# Designing a nanobody against RsbW

The target is the serine-protein kinase RsbW from Actinomycetota: MATGEVRLEVPAAPEFLRISRIMAAGVASRVGFTLDEVEDLRIAIDEVCFSLVGARGRTGTISLRYLLEDHQLSVEGTGRFSDGLGNEPVVSALSNQILAAVVDECELSAGAEGPQFRLVKRHRSA

The starting nanobody, numbered sequentially along its chain: QVQLVESGGGSVQAGGSLRLSCAASGYTDSIIAYAWFRQAPGKGDERVAVIATLIGKTNYADSVKGRFTISQDNAKNTVYLQMNSLKPEDTALYYCASMVQIGTGPWKYNWGQGTQVTVSS

Backbone model:
Amino acid sequence: MATGEVRLEVPAAPEFLRISRIMAAGVASRVGFTLDEVEDLRIAIDEVCFSLVGARGRTGTISLRYLLEDHQLSVEGTGRFSDGLGNEPVVSALSNQILAAVVDECELSAGAEGPQFRLVKRHRSA
Amino acid sequence: QVQLVESGGGSVQAGGSLRLSCAASGYTDSIIAYAWFRQAPGKGDERVAVIATLIGKTNYADSVKGRFTISQDNAKNTVYLQMNSLKPEDTALYYCASMVQIGTGPWKYNWGQGTQVTVSS
């Protein structure tokens, strides 16, 4: 039974956010997610990271925490930005529809340090 | 508020089929997805199927993929679960849920009461 935490901090730019997807896939494989579940998680990471940084990115960083638990993975993210554009995540109805189909829980909020998200994907042995 | 009423449960022999229905009423404009959950004796809840209401994207638990199909009739605010090739391990209380989001807040679930499905060998 693997439990633990992996932390990642990357610049809040599209070219660096791809690292967050790679990390998610690696961690999910460690806890036994199927290929379909890993792909669902990658889609979710893209949606929530986009909600924090937008299409062009922001000045600052995104800090992510990957929380490994028996049969589930939680991912929490916080943006710390210096561009003065506020802390509200940009959330579309389409993004919420996609997230609802691919993860079990999701929350986006404006935190004191910056916009933030939390998502949970659960895995059950086949 | 959203109210959910399930129907279609019952007893069936292994290999059989059942179709569950879930009718939603009340303030349904904020529903972004419907899901079917099940709780087997001695086990925790499992989300077996979900459908996003606007884009129609579905997702299934591996344990039911290929055997169960979720669908919706938005004109009737009704979601269905077609369960084929049933196995004794599918025996559970099945209940539907609507995922509601207002603004940018967290998703909130509204739950039905559930309908029992029993699969005998």

All structures and outcomes here are computed predictions, not measurements.

## Round 1

The starting design, our first template, has no dependable pose, so its contacts are unknown. If its CDR3 residue Trp107 were swapped to Tyr, would you predict stronger or weaker binding?

Result: Weaker, as modelled. The pose remains uncertain and offers no explanation.

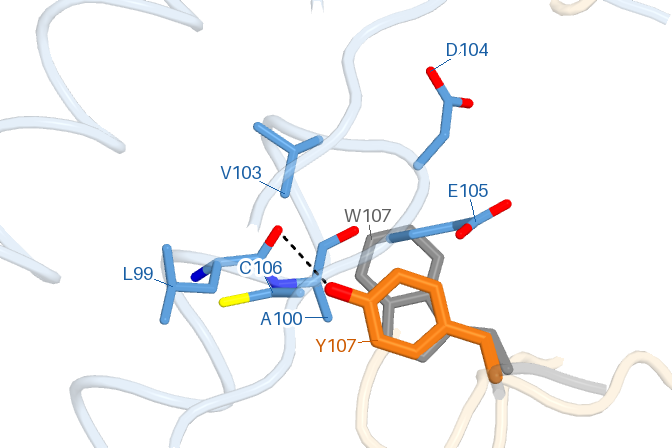
Trp107 to Tyr near target Leu99, Ala100 and Cys106, with the old binder laid onto the new pose (old side chain gray, new orange, target blue). In every panel, a dashed line is a polar contact in that particular model; only those that persist from model to model count as bonds in the text.

## Round 2

Quick check on Ala33 to Ser in CDR1, with Leu54 to Phe and Asn59 to Thr in CDR2, all without known contacts: predicted gain, loss or wash?

Result: Loss. No reliable pose emerges, and no single swap can be blamed.

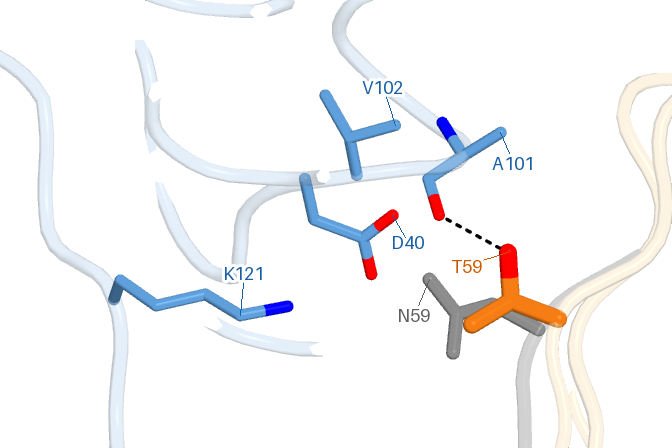
Asn59 to Thr, with target Asp40, Ala101 and Val102.

## Round 3

Does swapping only Asn59 to Met, still with no established partner, enhance predicted affinity over the template?

Result: No, it diminishes it. The nanobody's placement stays unresolved, leaving the cause unclear.

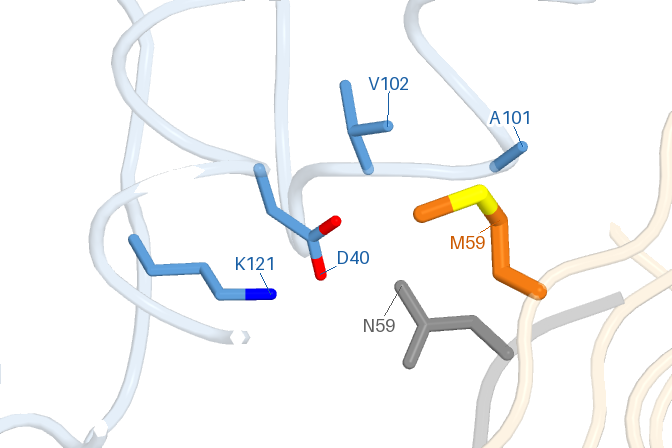
Asn59 to Met, with target Asp40, Ala101 and Val102.

## Round 4

Neither Trp107 nor Tyr109 in CDR3 has known contacts. Would Trp107 to His with Tyr109 to Phe give a stronger or weaker predicted binder?

Result: Weaker. Again there is no trustworthy pose to interpret, so the starting design remains the template.

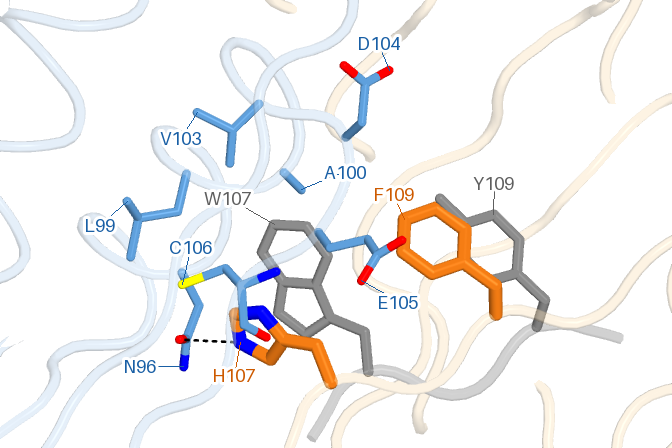
Trp107 to His and Tyr109 to Phe, with target Ala100, Asp104 and Cys106.

## Round 5

What about Asn59 to Arg, at that same unplaced CDR2 position: predicted gain, loss or wash?

Result: Gain, and this becomes the template. A credible pose appears, with Arg59 lying against target Asp40 and Ala101 and forming a salt bridge to Asp40. Its long, positive side chain probably supplies an anchor that neutral Asn, Thr and Met cannot.

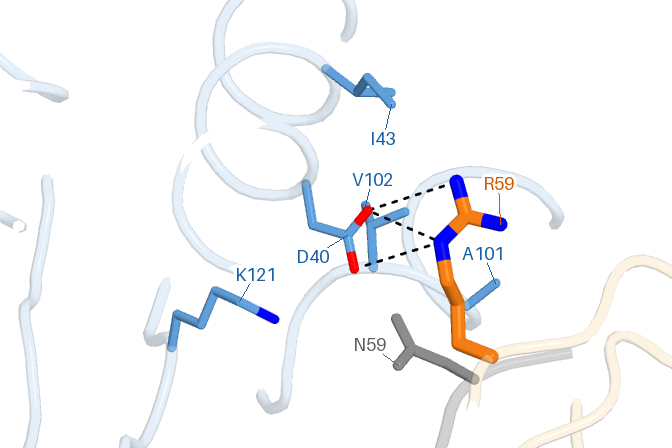
Asn59 to Arg, with target Asp40, Ile43 and Ala101.

## Round 6

In CDR3, Pro106 rests on target Glu107. Binder Trp107 covers target Leu99, Ala100 and Val103 through Cys106, pairing backbones with Cys106, while Tyr109 hydrogen-bonds to the target's Asp104 backbone. Do Pro106 to Val, Trp107 to Leu and Tyr109 to Asp together enhance predicted affinity?

Result: No, it drops sharply, and the pose becomes unreliable. Losing proline's rigidity or bringing a negative charge near target Asp104 might contribute, but these effects cannot be separated.

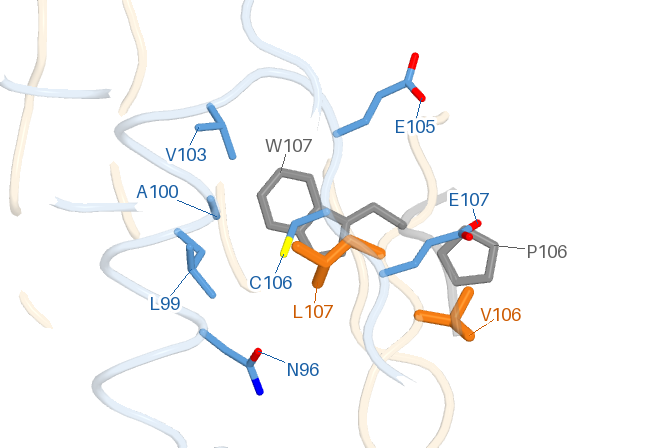
Trp107 to Leu and Pro106 to Val, with target Leu99, Cys106 and Glu107.

## Round 7

Ile32 in CDR1 leans on target Ala100, and its backbone hydrogen-bonds to target Gln97. With Ile32 to Asp, would you expect stronger or weaker binding?

Result: Much weaker in the model, with no settled pose. This particular template may depend on the hydrophobic contact with Ala100.

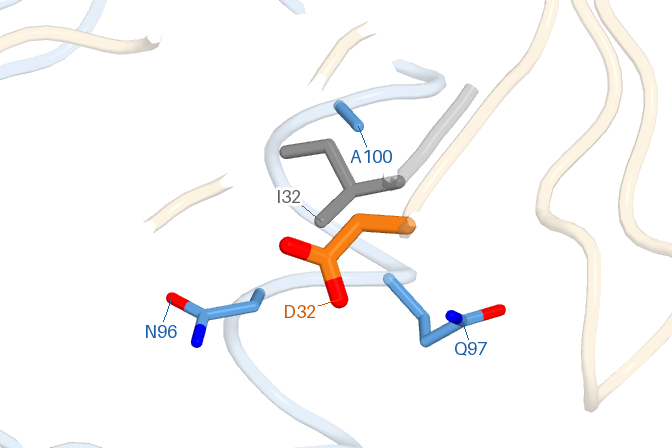
Ile32 to Asp, with target Asn96, Gln97 and Ala100.

## Round 8

In CDR3, Thr104 only grazes target Leu108, and Lys108 has no consistent partner. Thr104 to Ile with Lys108 to Thr: predicted gain, loss or wash?

Result: Loss. The pose turns uncertain, which such sparse contacts do not explain.

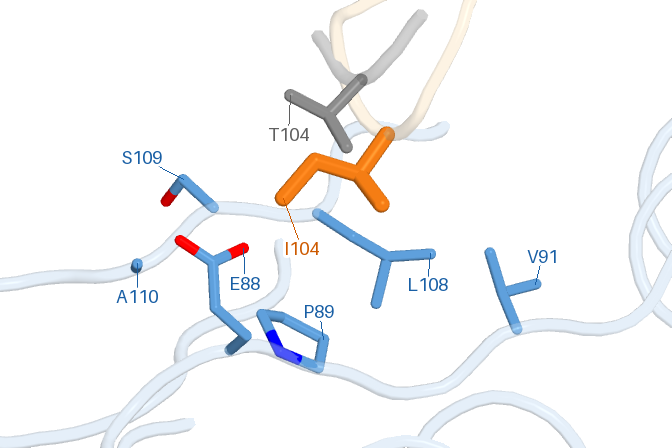
Thr104 to Ile, with target Glu88, Pro89 and Leu108.

## Round 9

Binder Arg59 holds the salt bridge to target Asp40, and Pro106 meets target Glu107. Does Arg59 to Tyr with Pro106 to Ala enhance modelled affinity?

Result: No, it falls steeply, and the pose is no longer dependable. Losing the salt bridge is a likely cause, though Ala106 may also loosen CDR3.

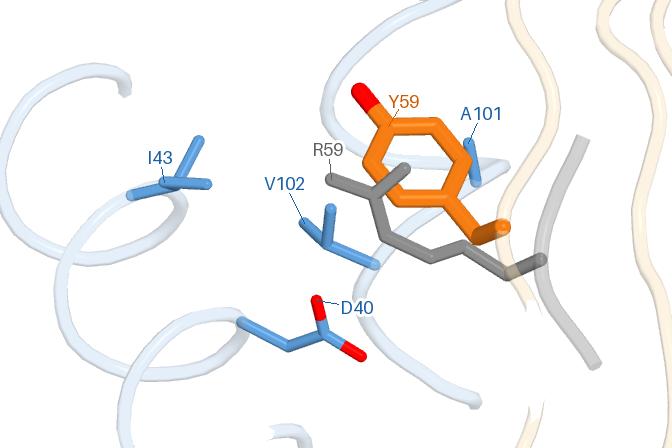
Arg59 to Tyr, with target Asp40, Ile43 and Ala101.

## Round 10

In CDR2, Leu54 and Ile55 both press against target Gln97 and hydrogen-bond to it through their backbones; Ile55 also reaches target Leu94. Would Leu54 to Thr with Ile55 to Asn strengthen or weaken predicted binding?

Result: Weaken it greatly, leaving no clear pose. Polar side chains probably cover this stretch of helix less well.

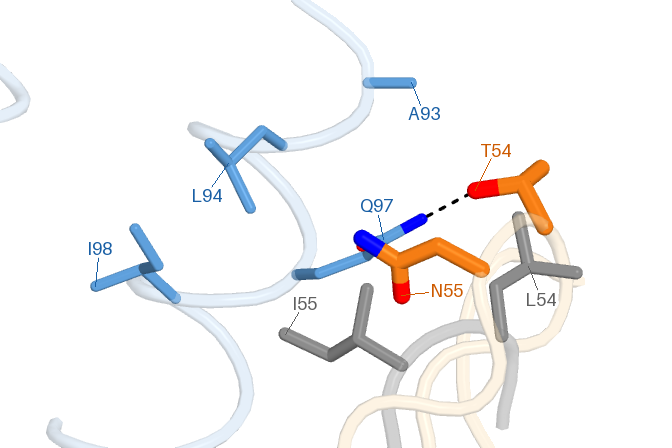
Ile55 to Asn and Leu54 to Thr, with target Leu94, Gln97 and Ile98.

## Round 11

And Ile55 to Leu alone, at that contact with target Leu94 and Gln97: predicted gain, loss or wash?

Result: A large loss, again without a reliable pose. Leu is also hydrophobic, so the position seems to need isoleucine's shape, branched close to the backbone.

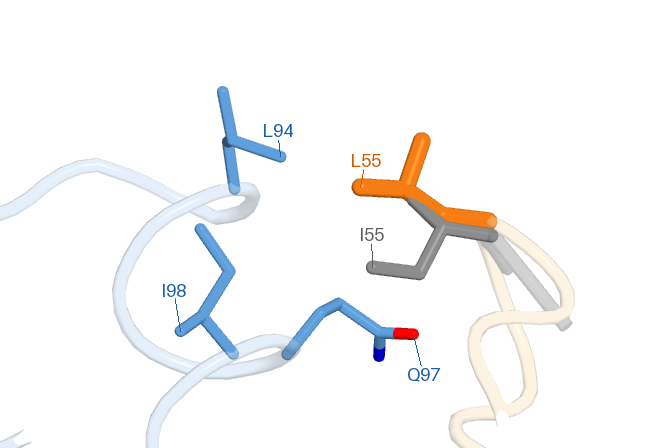
Ile55 to Leu, with target Leu94, Gln97 and Ile98.

## Round 12

In CDR3, Ile102 has no regular partner, Trp107 spans the target patch from Leu99 to Cys106, and Tyr109 bonds to the target's Asp104 backbone. Do Ile102 to Gly, Trp107 to Met and Tyr109 to Phe enhance predicted affinity?

Result: Yes, and all three enter the template. Met107 touches target Asn96 and Cys106 and keeps the backbone pairing. Phe109 loses the hydrogen bond and skims the target, while Gly102 makes no lasting contact. Elsewhere, binder Glu46 gains a salt bridge to target Arg124, though binder Arg38 also nears that positive charge. The loop may settle more comfortably, but no swap can take sole credit.

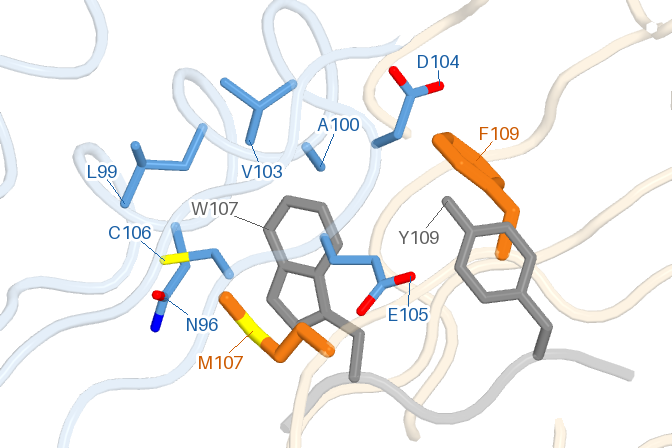
Trp107 to Met and Tyr109 to Phe, with target Asn96, Asp104 and Cys106.

## Round 13

Lys57 in CDR2 has no stable contact. Would Lys57 to Leu make a stronger or weaker predicted binder?

Result: Stronger, so it is kept. Leu57 settles against target Ala101, a small nonpolar residue that plausibly suits it better than a charged lysine. Binder Thr53 also gains a hydrogen bond to target Gln97.

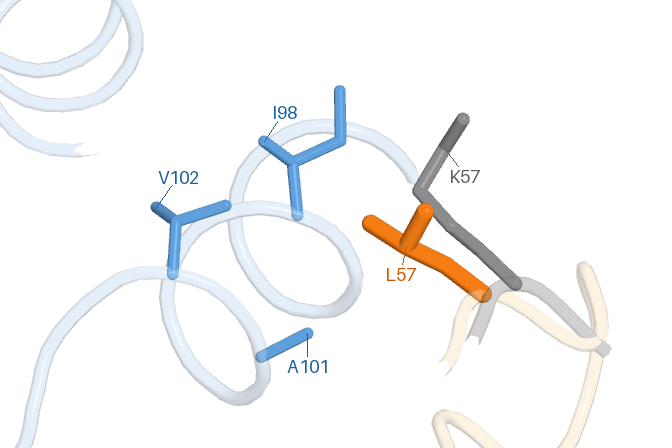
Lys57 to Leu, with target Ile98, Ala101 and Val102.

## Round 14

Binder Ile32 now touches target Asn96 as well as Ala100, retaining its backbone bond to Gln97. Ile32 to Asp on this template: predicted gain, loss or wash?

Result: Gain, and it is carried forward. Asp32 keeps the Asn96 contact and backbone bond and adds another hydrogen bond to Gln97, while binder Ala33 takes over against Ala100. The same swap fared badly in round 7; the intervening changes may have steadied the interface enough to accommodate it.

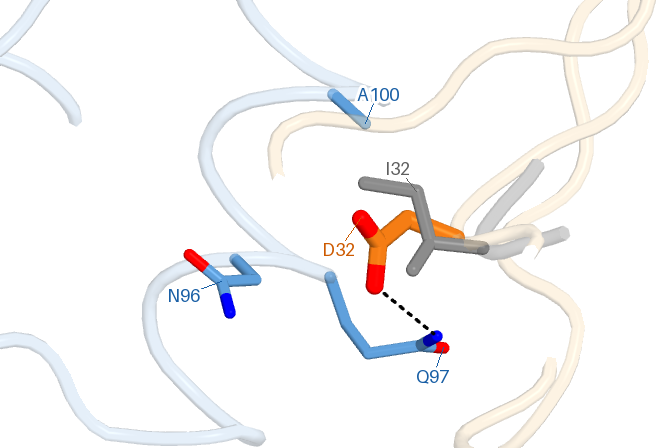
Ile32 to Asp, with target Asn96, Gln97 and Ala100.

## Round 15

In CDR3, Met99 brushes target Ala100, and Thr104 sits against target Pro89. Does Met99 to Ile with Thr104 to Ile enhance predicted affinity?

Result: Yes, and both are kept. Ile99 fits against Ala100, and Ile104 contacts target Glu88 as well as Pro89. Better nonpolar packing may outweigh losses elsewhere, including Asp32's extra hydrogen bond. Ile104 also appeared in round 8's loss, so its own contribution is uncertain.

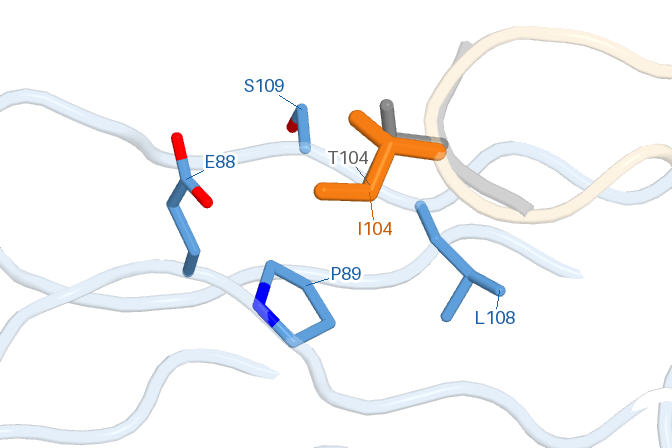
Thr104 to Ile, with target Glu88, Pro89 and Leu108.

## What does this target want?

The last template is the best design, predicted to bind far better than the start: QVQLVESGGGSVQAGGSLRLSCAASGYTDSIDAYAWFRQAPGKGDERVAVIATLIGLTRYADSVKGRFTISQDNAKNTVYLQMNSLKPEDTALYYCASIVQGGIGPMKFNWGQGTQVTVSS

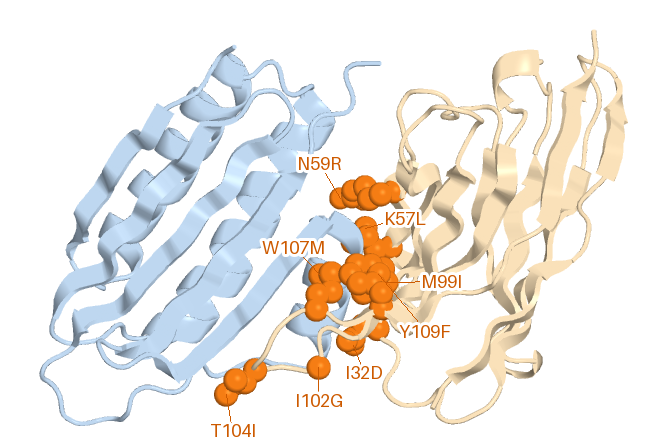
The final complex, with the target pale blue, the binder pale orange and side chains differing from the start as orange spheres.

The predictions favor a positive anchor opposite target Asp40, supplied by Arg59. Along the target helix from Leu94 to Ala101, they favor nonpolar side chains: Ile55 against Leu94, Ala33 and Ile99 against Ala100, and Val50 and Leu57 against Ala101. Target Gln97 takes backbone hydrogen bonds from binder positions 32 and 53 to 55.

CDR3 pairs with a target strand, binder Gly105 and Met107 bonding backbone to backbone with target Leu108 and Cys106. Between them sits binder Pro106, replaced only in combinations that fared badly.

The models argue against neutral residues at binder position 59, polar replacements of 54 and 55 together, and even Leu at 55. They favor Asp32 only once the surrounding interface has changed, so a swap rejected on one template can deserve another try on the next.